# Designing a nanobody against a Neisseriaceae adhesin

The starting design is a 125-residue nanobody that lays its CDR2 loop across the strands of a Neisseriaceae adhesin, with further contacts from CDR1 and CDR3.

Target sequence: MNIKILLISALFLSGTAFSAPIDKDTLFYCQFNNGKQVRIEQHGDKIRYRFGKNLARPELAFEQPANQVFRNYLTPLLDDNQRREIIEIYLRNGSASYVATVTSTIGKPEYTLSAENADTKHIMTCKERGAFVNLRMALDLMPVLLDTY

Starting nanobody: EVQLVESGGGLVQPGGSLRLSCAASGVTSDNYAMGWFRQAPGKGREFVATHLRIYNIGRTNYADSVKGRFTISRDNAGNSVYLQMNSLRAEDTAVYYCLFGKYGVSRDATKYDYWGQGTQVTVSS

A model of the two together, with the target as the first chain:
């Protein structure tokens, strides 16, 4: 009667904590060395941010309208005449801003998340393994910062 | 409607310093650009510096010709920007215009809707 149900209960609780997949709505996801994770995703016309060890019970979560999320695109010229590509998005929660950044040069991109206010900046570098970034997919929803060199 | 009041221009010898100020009123957002373009006689408007406010964050950009000599900053409490101009040269002589943009920064003057009246900076012996 209650045959297969017993196996599911323990595994079900463990597995669902990290079942939020990387999918078509994911803009930025990574893990950090301290075991915490971040996921920034499109949710209709809003951008959702979640951070913590368990994204089902995040330490910090908020949403904001996508048309209030600013994005930045920079292509600074390096000393060896190569261009670096930098894509950022800026999210707000109260007096703090959260900036997700992709920095690309020849080779592997670097992904960072910063928490900033007027006085402080705290930067966390993503682990490369399992990171996923597609900030370009939200171009139609986010205001562009016109920062040209 | 945004209004801009500039001050701080004047006459200075080469190697001297000036500090320009621009106060904005009518600002209803904490995401905006302010900055400075300049216009020398017989020339077009030239980008000098911008400060982009994004919530409580600031980002600055400078023309190559002024990097290391000029510093743009924002009043943390208000909607004022300052241009500290050091090691001034004769080629810095121009009318300096404060600007305000509702979104983003650009080195293209046509991207800005609000401009001050200008303040004269003259660098001469």
């Amino acid at each position: 009667m209650n045959i297969k149900i017993l196996l599911i209960s323990a595994l079900f609780l463990s597995g669902t904590a990290f079942s939020a997949p990387i999918d078509k709505d994911t803009l930025f996801y990574c893990q950090f060395n301290n075991g915490k994770q971040v996921r920034i995703e499109q949710h209709g016309d809003k951008i959702r941010y979640r951070f913590g060890k368990n994204l089902a019970r995040p330490e910090l979560a908020f949403e904001q309208p996508a048309n209030q999320v600013f994005r930045n695109y920079l292509t600074p010229l390096l000393d060896d005449n190569q261009r670096r590509e930098i894509i950022e998005i800026y999210l707000r929660n109260g007096s703090a801003s959260y900036v997700a950044t992709v920095t690309s040069t020849i080779g592997k991109p670097e992904y960072t998340l910063s928490a900033e206010n007027a006085d402080t900046k705290h930067i966390m570098t993503c682990k490369e393994r399992g990171a996923f970034v597609n900030l370009r997919m939200a171009l139609d929803l986010m205001p562009v910062l016109l920062d040209t060199y | 409607e945004v209004q801009l009041v500039e001050s701080g221009g004047g006459l200075v010898q080469p190697g001297g310093s000036l500090r320009l100020s621009c106060a904005a009123s009518g600002v209803t957002s904490d995401n905006y650009a302010m900055g400075w373009f300049r216009q020398a006689p017989g020339k077009g408007r030239e980008f000098v510096a911008t400060h982009l406010r994004i919530y409580n964050i600031g980002r600055t950009n400078y023309a190559d010709s002024v990097k290391g000599r000029f510093t743009i900053s924002r009043d943390n409490a208000g909607n004022s920007v300052y241009l500290q101009m050091n090691s001034l040269r004769a080629e810095d002589t121009a009318v300096y215009y404060c600007l305000f943009g509702k979104y983003g920064v650009s080195r293209d003057a046509t991207k800005y809707d609000y401009w001050g009246q200008g303040t004269q900076v003259t660098v001469s012996s």

Numbering runs sequentially along each chain and follows no antibody scheme. Binder Ile54, Tyr55 and Ile57 gather around target Tyr90, while binder Asp30 and Arg59 form salt bridges with target Arg92 and Glu116. CDR3 meets the target's C-terminal tail.

All structures and binding outcomes here are computer predictions, not measurements. Each round mutates the baseline, meaning the best binder so far.

## 1. Asp30→Pro/Ile57→Leu/Gly104→Thr

Binder Asp30 pairs with target Arg92, Ile57 rests against target Tyr90, Ser97 and Glu116, and Gly104 grazes target Leu146. The predicted binding verdict on replacing all three: worsened.

The variant has no reliable placement on the target, and the baseline stays. Losing the salt bridge may contribute, but the three effects cannot be separated.

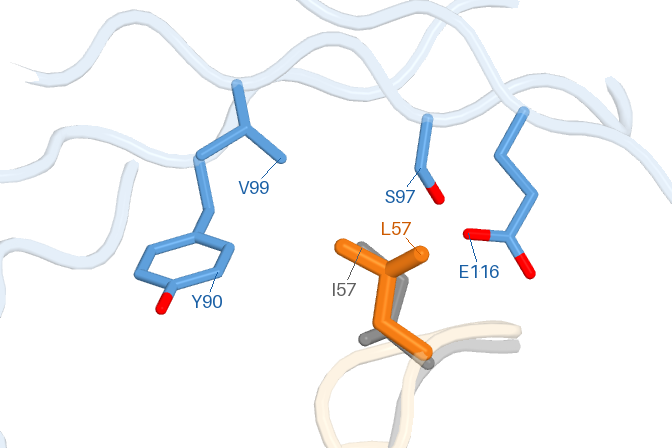
Binder Ile57→Leu, with the old side chain in gray, the new one in orange, and target Tyr90, Ser97, Val99 and Glu116 in blue. The close-ups each come from a single predicted structure, whose polar contacts are dashed; a bond that most other predictions lack is treated as absent in the text.

## 2. Arg59→Tyr

In CDR2, Arg59 forms a salt bridge with target Glu116 but also lies near the like charge of target Lys121. Per the model, Arg59→Tyr probably lowers affinity for the target.

No dependable complex emerges, so arginine stays. The attraction to glutamate may be worth more than relief from the nearby lysine.

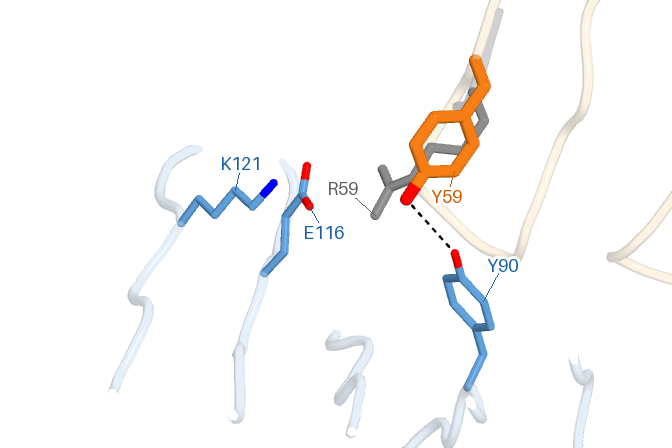
Binder Arg59→Tyr beside target Tyr90, Glu116 and Lys121.

## 3. Ile57→Lys

Binder Ile57 lies against target Tyr90, Ser97 and the acidic Glu116. Under Ile57→Lys, predicted binding to the target is impaired.

The variant's position is uncertain, and it is dropped. Lysine could in principle pair with the glutamate, but this spot seems to prefer a branched, nonpolar group against the tyrosine ring.

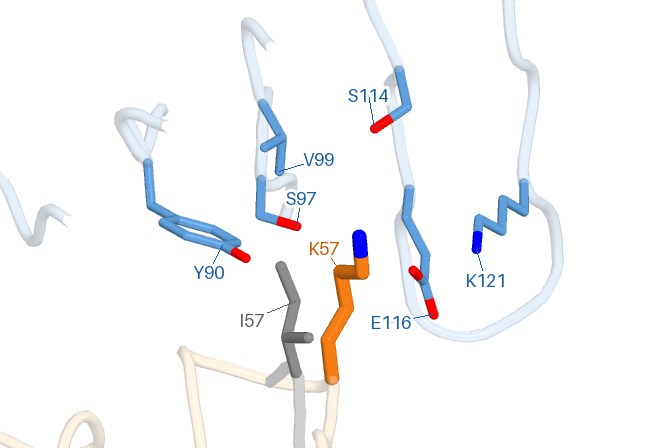
Binder Ile57→Lys among target Tyr90, Ser97, Val99, Glu116 and Lys121.

## 4. Ile54→Thr/Ile57→Leu/Val105→Lys

Binder Ile54 and Ile57 both touch target Tyr90, and Ile54 also reaches target Leu145. In CDR3, Val105 shares a backbone hydrogen bond with target Leu146 and leans on target Asp147. When the three mutations are modeled, the complex is destabilized.

No new contacts can be trusted, and the baseline holds. Threonine may weaken the nonpolar packing at position 54, though either other mutation could be responsible.

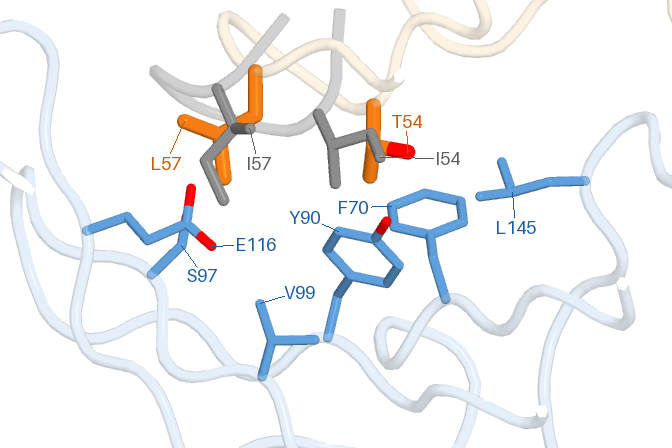
Binder Ile54→Thr/Ile57→Leu with target Phe70, Tyr90, Glu116 and Leu145.

## 5. Tyr55→Ile

Binder Tyr55 hydrogen-bonds to target Gln64 and the backbone of target Gln68, with its ring against target Phe70, Tyr90 and Arg92. The computed verdict on Tyr55→Ile is weaker binding.

The model cannot place this variant with confidence, and tyrosine is retained. Isoleucine is hydrophobic but has neither a broad ring nor a hydroxyl, so it probably cannot serve this partly polar site.

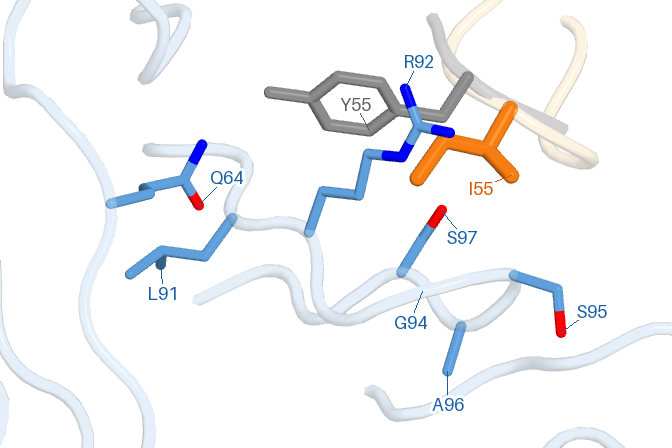
Binder Tyr55→Ile near target Gln64, Leu91, Arg92 and Ser97.

## 6. Asp30→Gln/Asn31→Val/Tyr55→Gln

In CDR1, Asp30 pairs with target Arg92 and Asn31 touches target Phe70. Binder Tyr55 contacts both of those residues. The model suggests that the combined mutations probably lower affinity.

The set yields no clear binding arrangement and is discarded. Removing both a charge and a ring from around target Arg92 is a plausible cause, although no mutation is isolated.

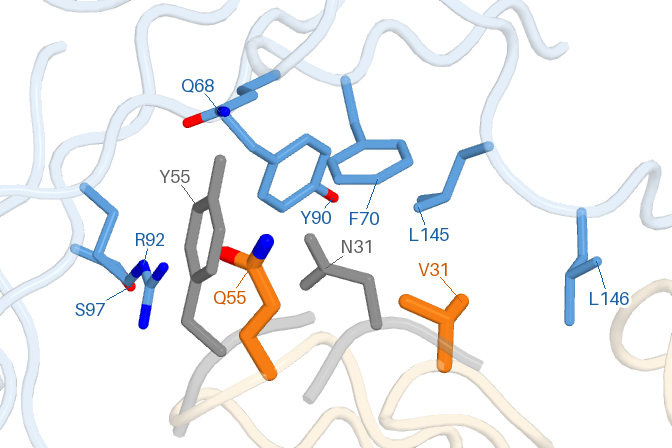
Binder Asn31→Val/Tyr55→Gln with target Gln68, Phe70, Tyr90 and Arg92.

## 7. Ile54→Gln

Binder Ile54 spans Tyr90 on a target strand and Leu145 in the target's tail. Binding under Ile54→Gln is expected to be impaired.

The modeled placement is unreliable, so the starting design remains the baseline. A polar amide between those side chains would likely give up water without finding good hydrogen-bond partners.

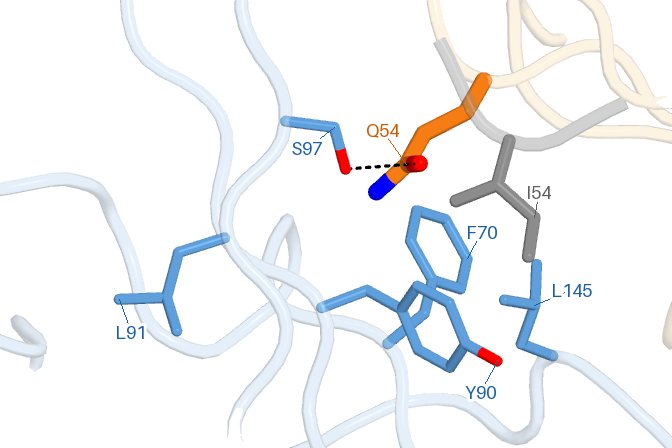
Binder Ile54→Gln beside target Phe70, Tyr90 and Leu145.

## 8. Arg53→Val

Arg53 sits in CDR2 but has no lasting contact with the target. When Arg53→Val is modeled, the complex is stabilized, and the variant becomes the baseline.

Valine makes no lasting contact either, and the backbone hydrogen bond between binder Val105 and target Leu146 disappears. The contacts do not explain the gain. One possibility is that valine helps shape the loop carrying binder Ile54 and Tyr55.

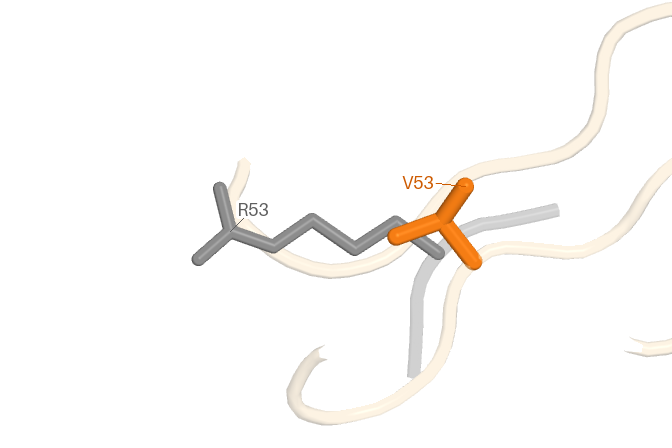
Binder Arg53→Val, with no target residue near enough to draw.

## 9. Ile57→Val/Gly101→Val/Gly104→Pro

Binder Ile57 contacts target Tyr90, Ser97 and Glu116. In CDR3, Gly101 has no regular partner, while Gly104 now shares a backbone hydrogen bond with target Val144. The predicted binding verdict: improved. All three mutations carry forward.

Binder Val57 keeps target Tyr90 and Glu116, and Val101 remains without a steady contact. Binder Pro104 gives up the hydrogen bond and skims target Val144 through Asp147. Binder Tyr103 picks up target Leu145, while binder Arg107 leaves target Tyr149. Replacing two flexible glycines may stiffen CDR3, but the credit belongs to the set.

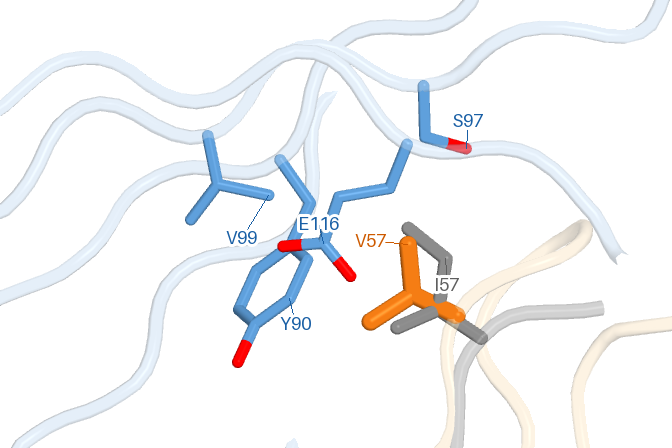
Binder Ile57→Val against target Tyr90, Ser97, Val99 and Glu116.

## 10. Ile54→Leu/Val57→Ser/Val105→Leu

Binder Ile54 now touches target Phe70, Tyr90 and Leu145, and Val57 touches target Tyr90 and Glu116. Binder Val105 rests on target Leu146 and makes backbone hydrogen bonds with target Leu145 and Asp147. Per the model, these mutations probably lower affinity by a large margin.

No trustworthy complex results, and the set is dropped. All three remove β-branched side chains, which may disturb both loop shape and packing, but their individual shares are unknown.

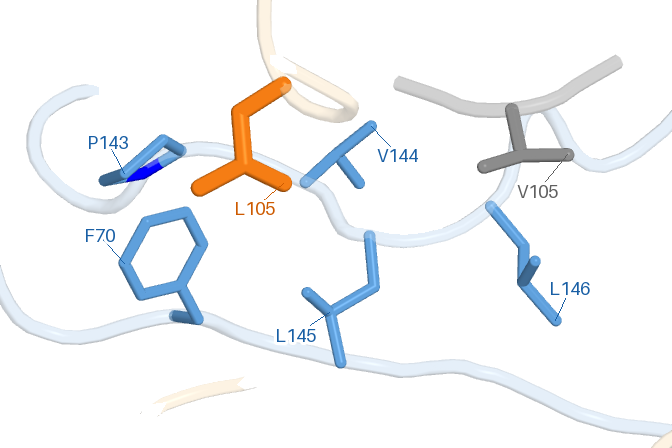
Binder Val105→Leu, overlaid on the earlier design's pose, near target Phe70 and Pro143 through Leu146.

## 11. Arg59→Leu

Binder Arg59 still pairs with target Glu116 near Lys121, and now also lies against and hydrogen-bonds to target Tyr90. Under Arg59→Leu, computed binding is severely impaired.

The variant finds no convincing position, so arginine stays. Tyrosine and leucine both fare worse here, which suggests that bulk cannot replace a positive, hydrogen-bonding group facing the target's acidic residues.

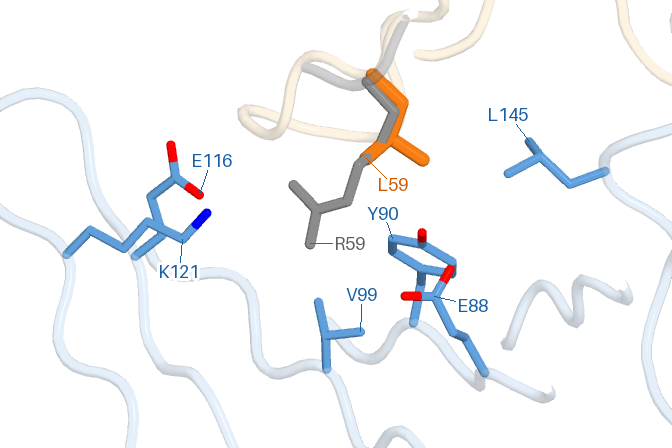
Binder Arg59→Leu with target Glu88, Tyr90, Glu116 and Lys121.

## 12. Lys102→Ala

Lys102, in CDR3, has no persistent contact with the target. With Lys102→Ala, the modeled complex is greatly stabilized, and this becomes the baseline.

Alanine has no persistent contact either, but the interface shifts. Binder Thr50, Leu52 and Arg59 gain packing against target Leu146, Val144 and Glu88, respectively. Binder Ile54 and Tyr103 release target Leu145, and Arg59 loses its hydrogen bond to target Tyr90. The benefit looks indirect: removing a long, charged side chain may let the nanobody settle differently against the tail.

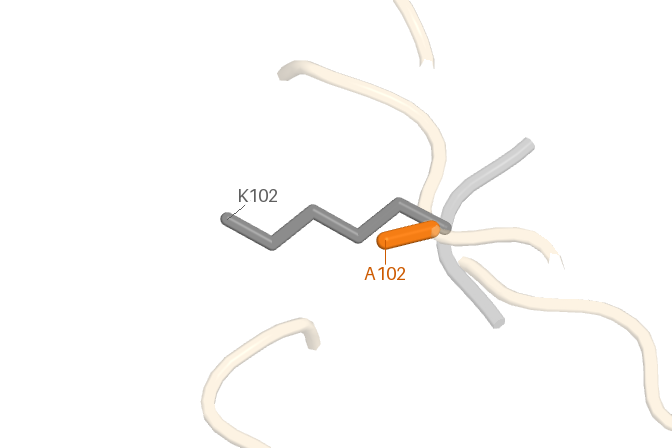
Binder Lys102→Ala, with no target residue within drawing range.

## 13. Tyr55→Asp

Binder Tyr55 retains its hydrogen bonds to target Gln64 and Gln68 and nestles among target Phe70, Tyr90, Leu91 and Arg92. Its backbone also bonds to target Ser97. The verdict on Tyr55→Asp is much worse predicted binding.

The variant cannot be placed reliably, and the baseline stands. Any attraction between aspartate and target Arg92 apparently fails to repay the loss of tyrosine's reach and packing surface.

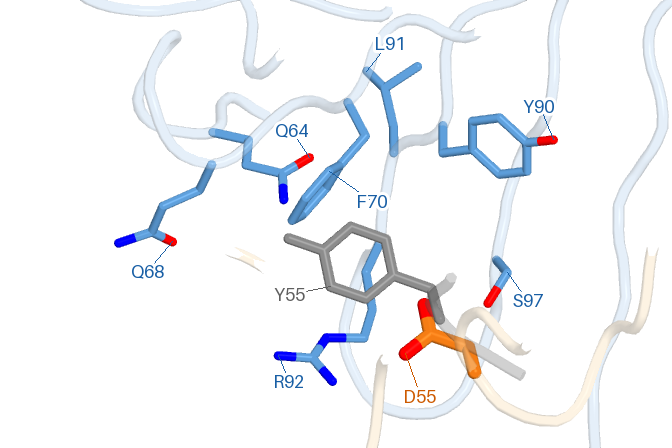
Binder Tyr55→Asp, overlaid on the earlier design's pose, among target Gln64, Gln68, Phe70, Tyr90 and Arg92.

## 14. Val57→Ile

Binder Val57 sits against target Tyr90, Val99 and Glu116, and this mutation restores the starting residue. According to the model, Val57→Ile probably leaves affinity about the same. The baseline keeps valine.

Isoleucine holds on to target Tyr90 and Val99 and trades Glu116 for Ser97. Binder Lys67 swaps its contact with target Leu78 for a hydrogen bond to the backbone of target Leu77. Either β-branched residue seems to fit, hinting that the gain in round 9 comes from CDR3, although the surrounding sequence has since changed.

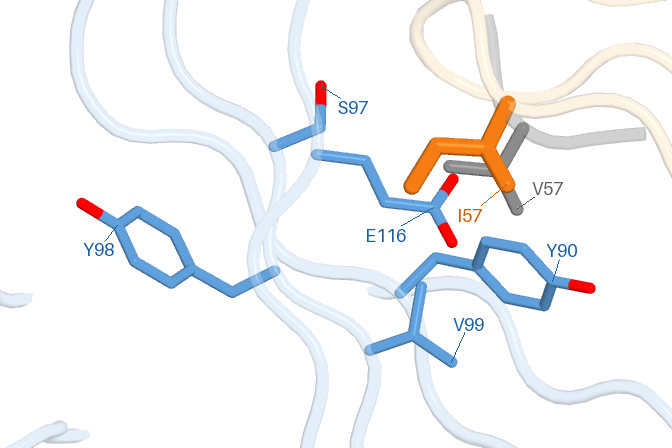
Binder Val57→Ile beside target Tyr90, Ser97, Val99 and Glu116.

## 15. Tyr55→Phe

Binder Tyr55 sets its ring among target Phe70, Tyr90, Leu91 and Arg92, and its hydroxyl bonds to target Gln64 and the Gln68 backbone. Under Tyr55→Phe, predicted binding is sharply impaired, so tyrosine stays.

Phenylalanine keeps the ring contacts and the backbone bond to target Ser97 but loses the hydroxyl's bonds. Binder Leu52 leaves target Val144, and binder Arg107 loses its backbone bond to target Asn67 and its contact with target Met142. Binder Ile54 and Tyr103 regain target Leu145. The hydroxyl probably helps align the wider interface, consistent with every replacement tried here faring worse.

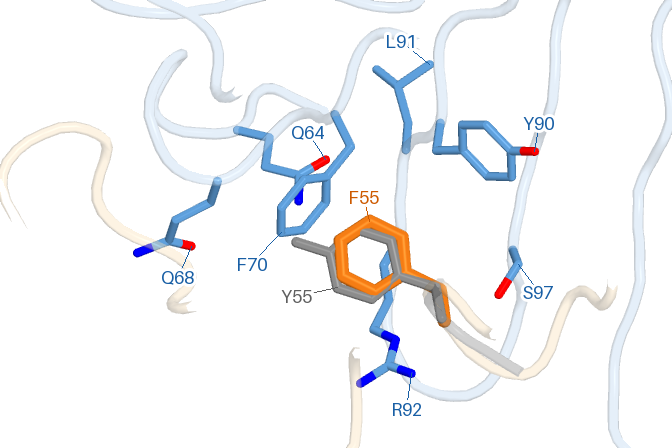
Binder Tyr55→Phe among target Gln64, Gln68, Phe70, Tyr90 and Arg92.

## The resulting design and what the target wants

The best design is the round 12 baseline, carrying Arg53→Val/Ile57→Val/Gly101→Val/Lys102→Ala/Gly104→Pro. Its predicted binding is far better than that of the starting design, with moderate confidence in the modeled interface.

Final nanobody: EVQLVESGGGLVQPGGSLRLSCAASGVTSDNYAMGWFRQAPGKGREFVATHLVIYNVGRTNYADSVKGRFTISRDNAGNSVYLQMNSLRAEDTAVYYCLFVAYPVSRDATKYDYWGQGTQVTVSS

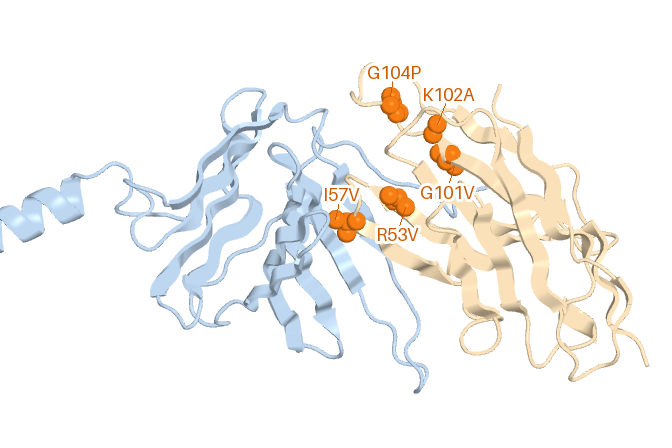
The whole final complex, with the target in pale blue, the binder in pale orange and side chains that differ from the start as orange spheres.

The predictions favor a CDR2 anchor around target Phe70 and Tyr90. It calls for tyrosine, hydroxyl included, at binder position 55, isoleucine at 54, and valine or isoleucine at 57. Arginine is favored at 59, where it pairs with a target glutamate, initially Glu116 and finally Glu88.

Other modeled contacts surround this anchor, most of them untested by mutation. Binder Val101, Tyr103 and Pro104 cover target Leu146, Val144 and Met142, respectively, and binder Arg107 hydrogen-bonds to the target backbone from Leu139 to Leu141. Binder Phe37, Leu99 and Trp115 cluster around target Tyr149, while framework Asp64 and Lys67 pair with target Arg83 and Asp79.

The predicted gains come with uncharged residues at the non-contacting binder positions 53 and 102, and with a set of mutations that leaves CDR3 with fewer glycines. The predictions argue against glutamine at 54, lysine at 57, removing the charge at 59, and replacing Tyr55, even with phenylalanine.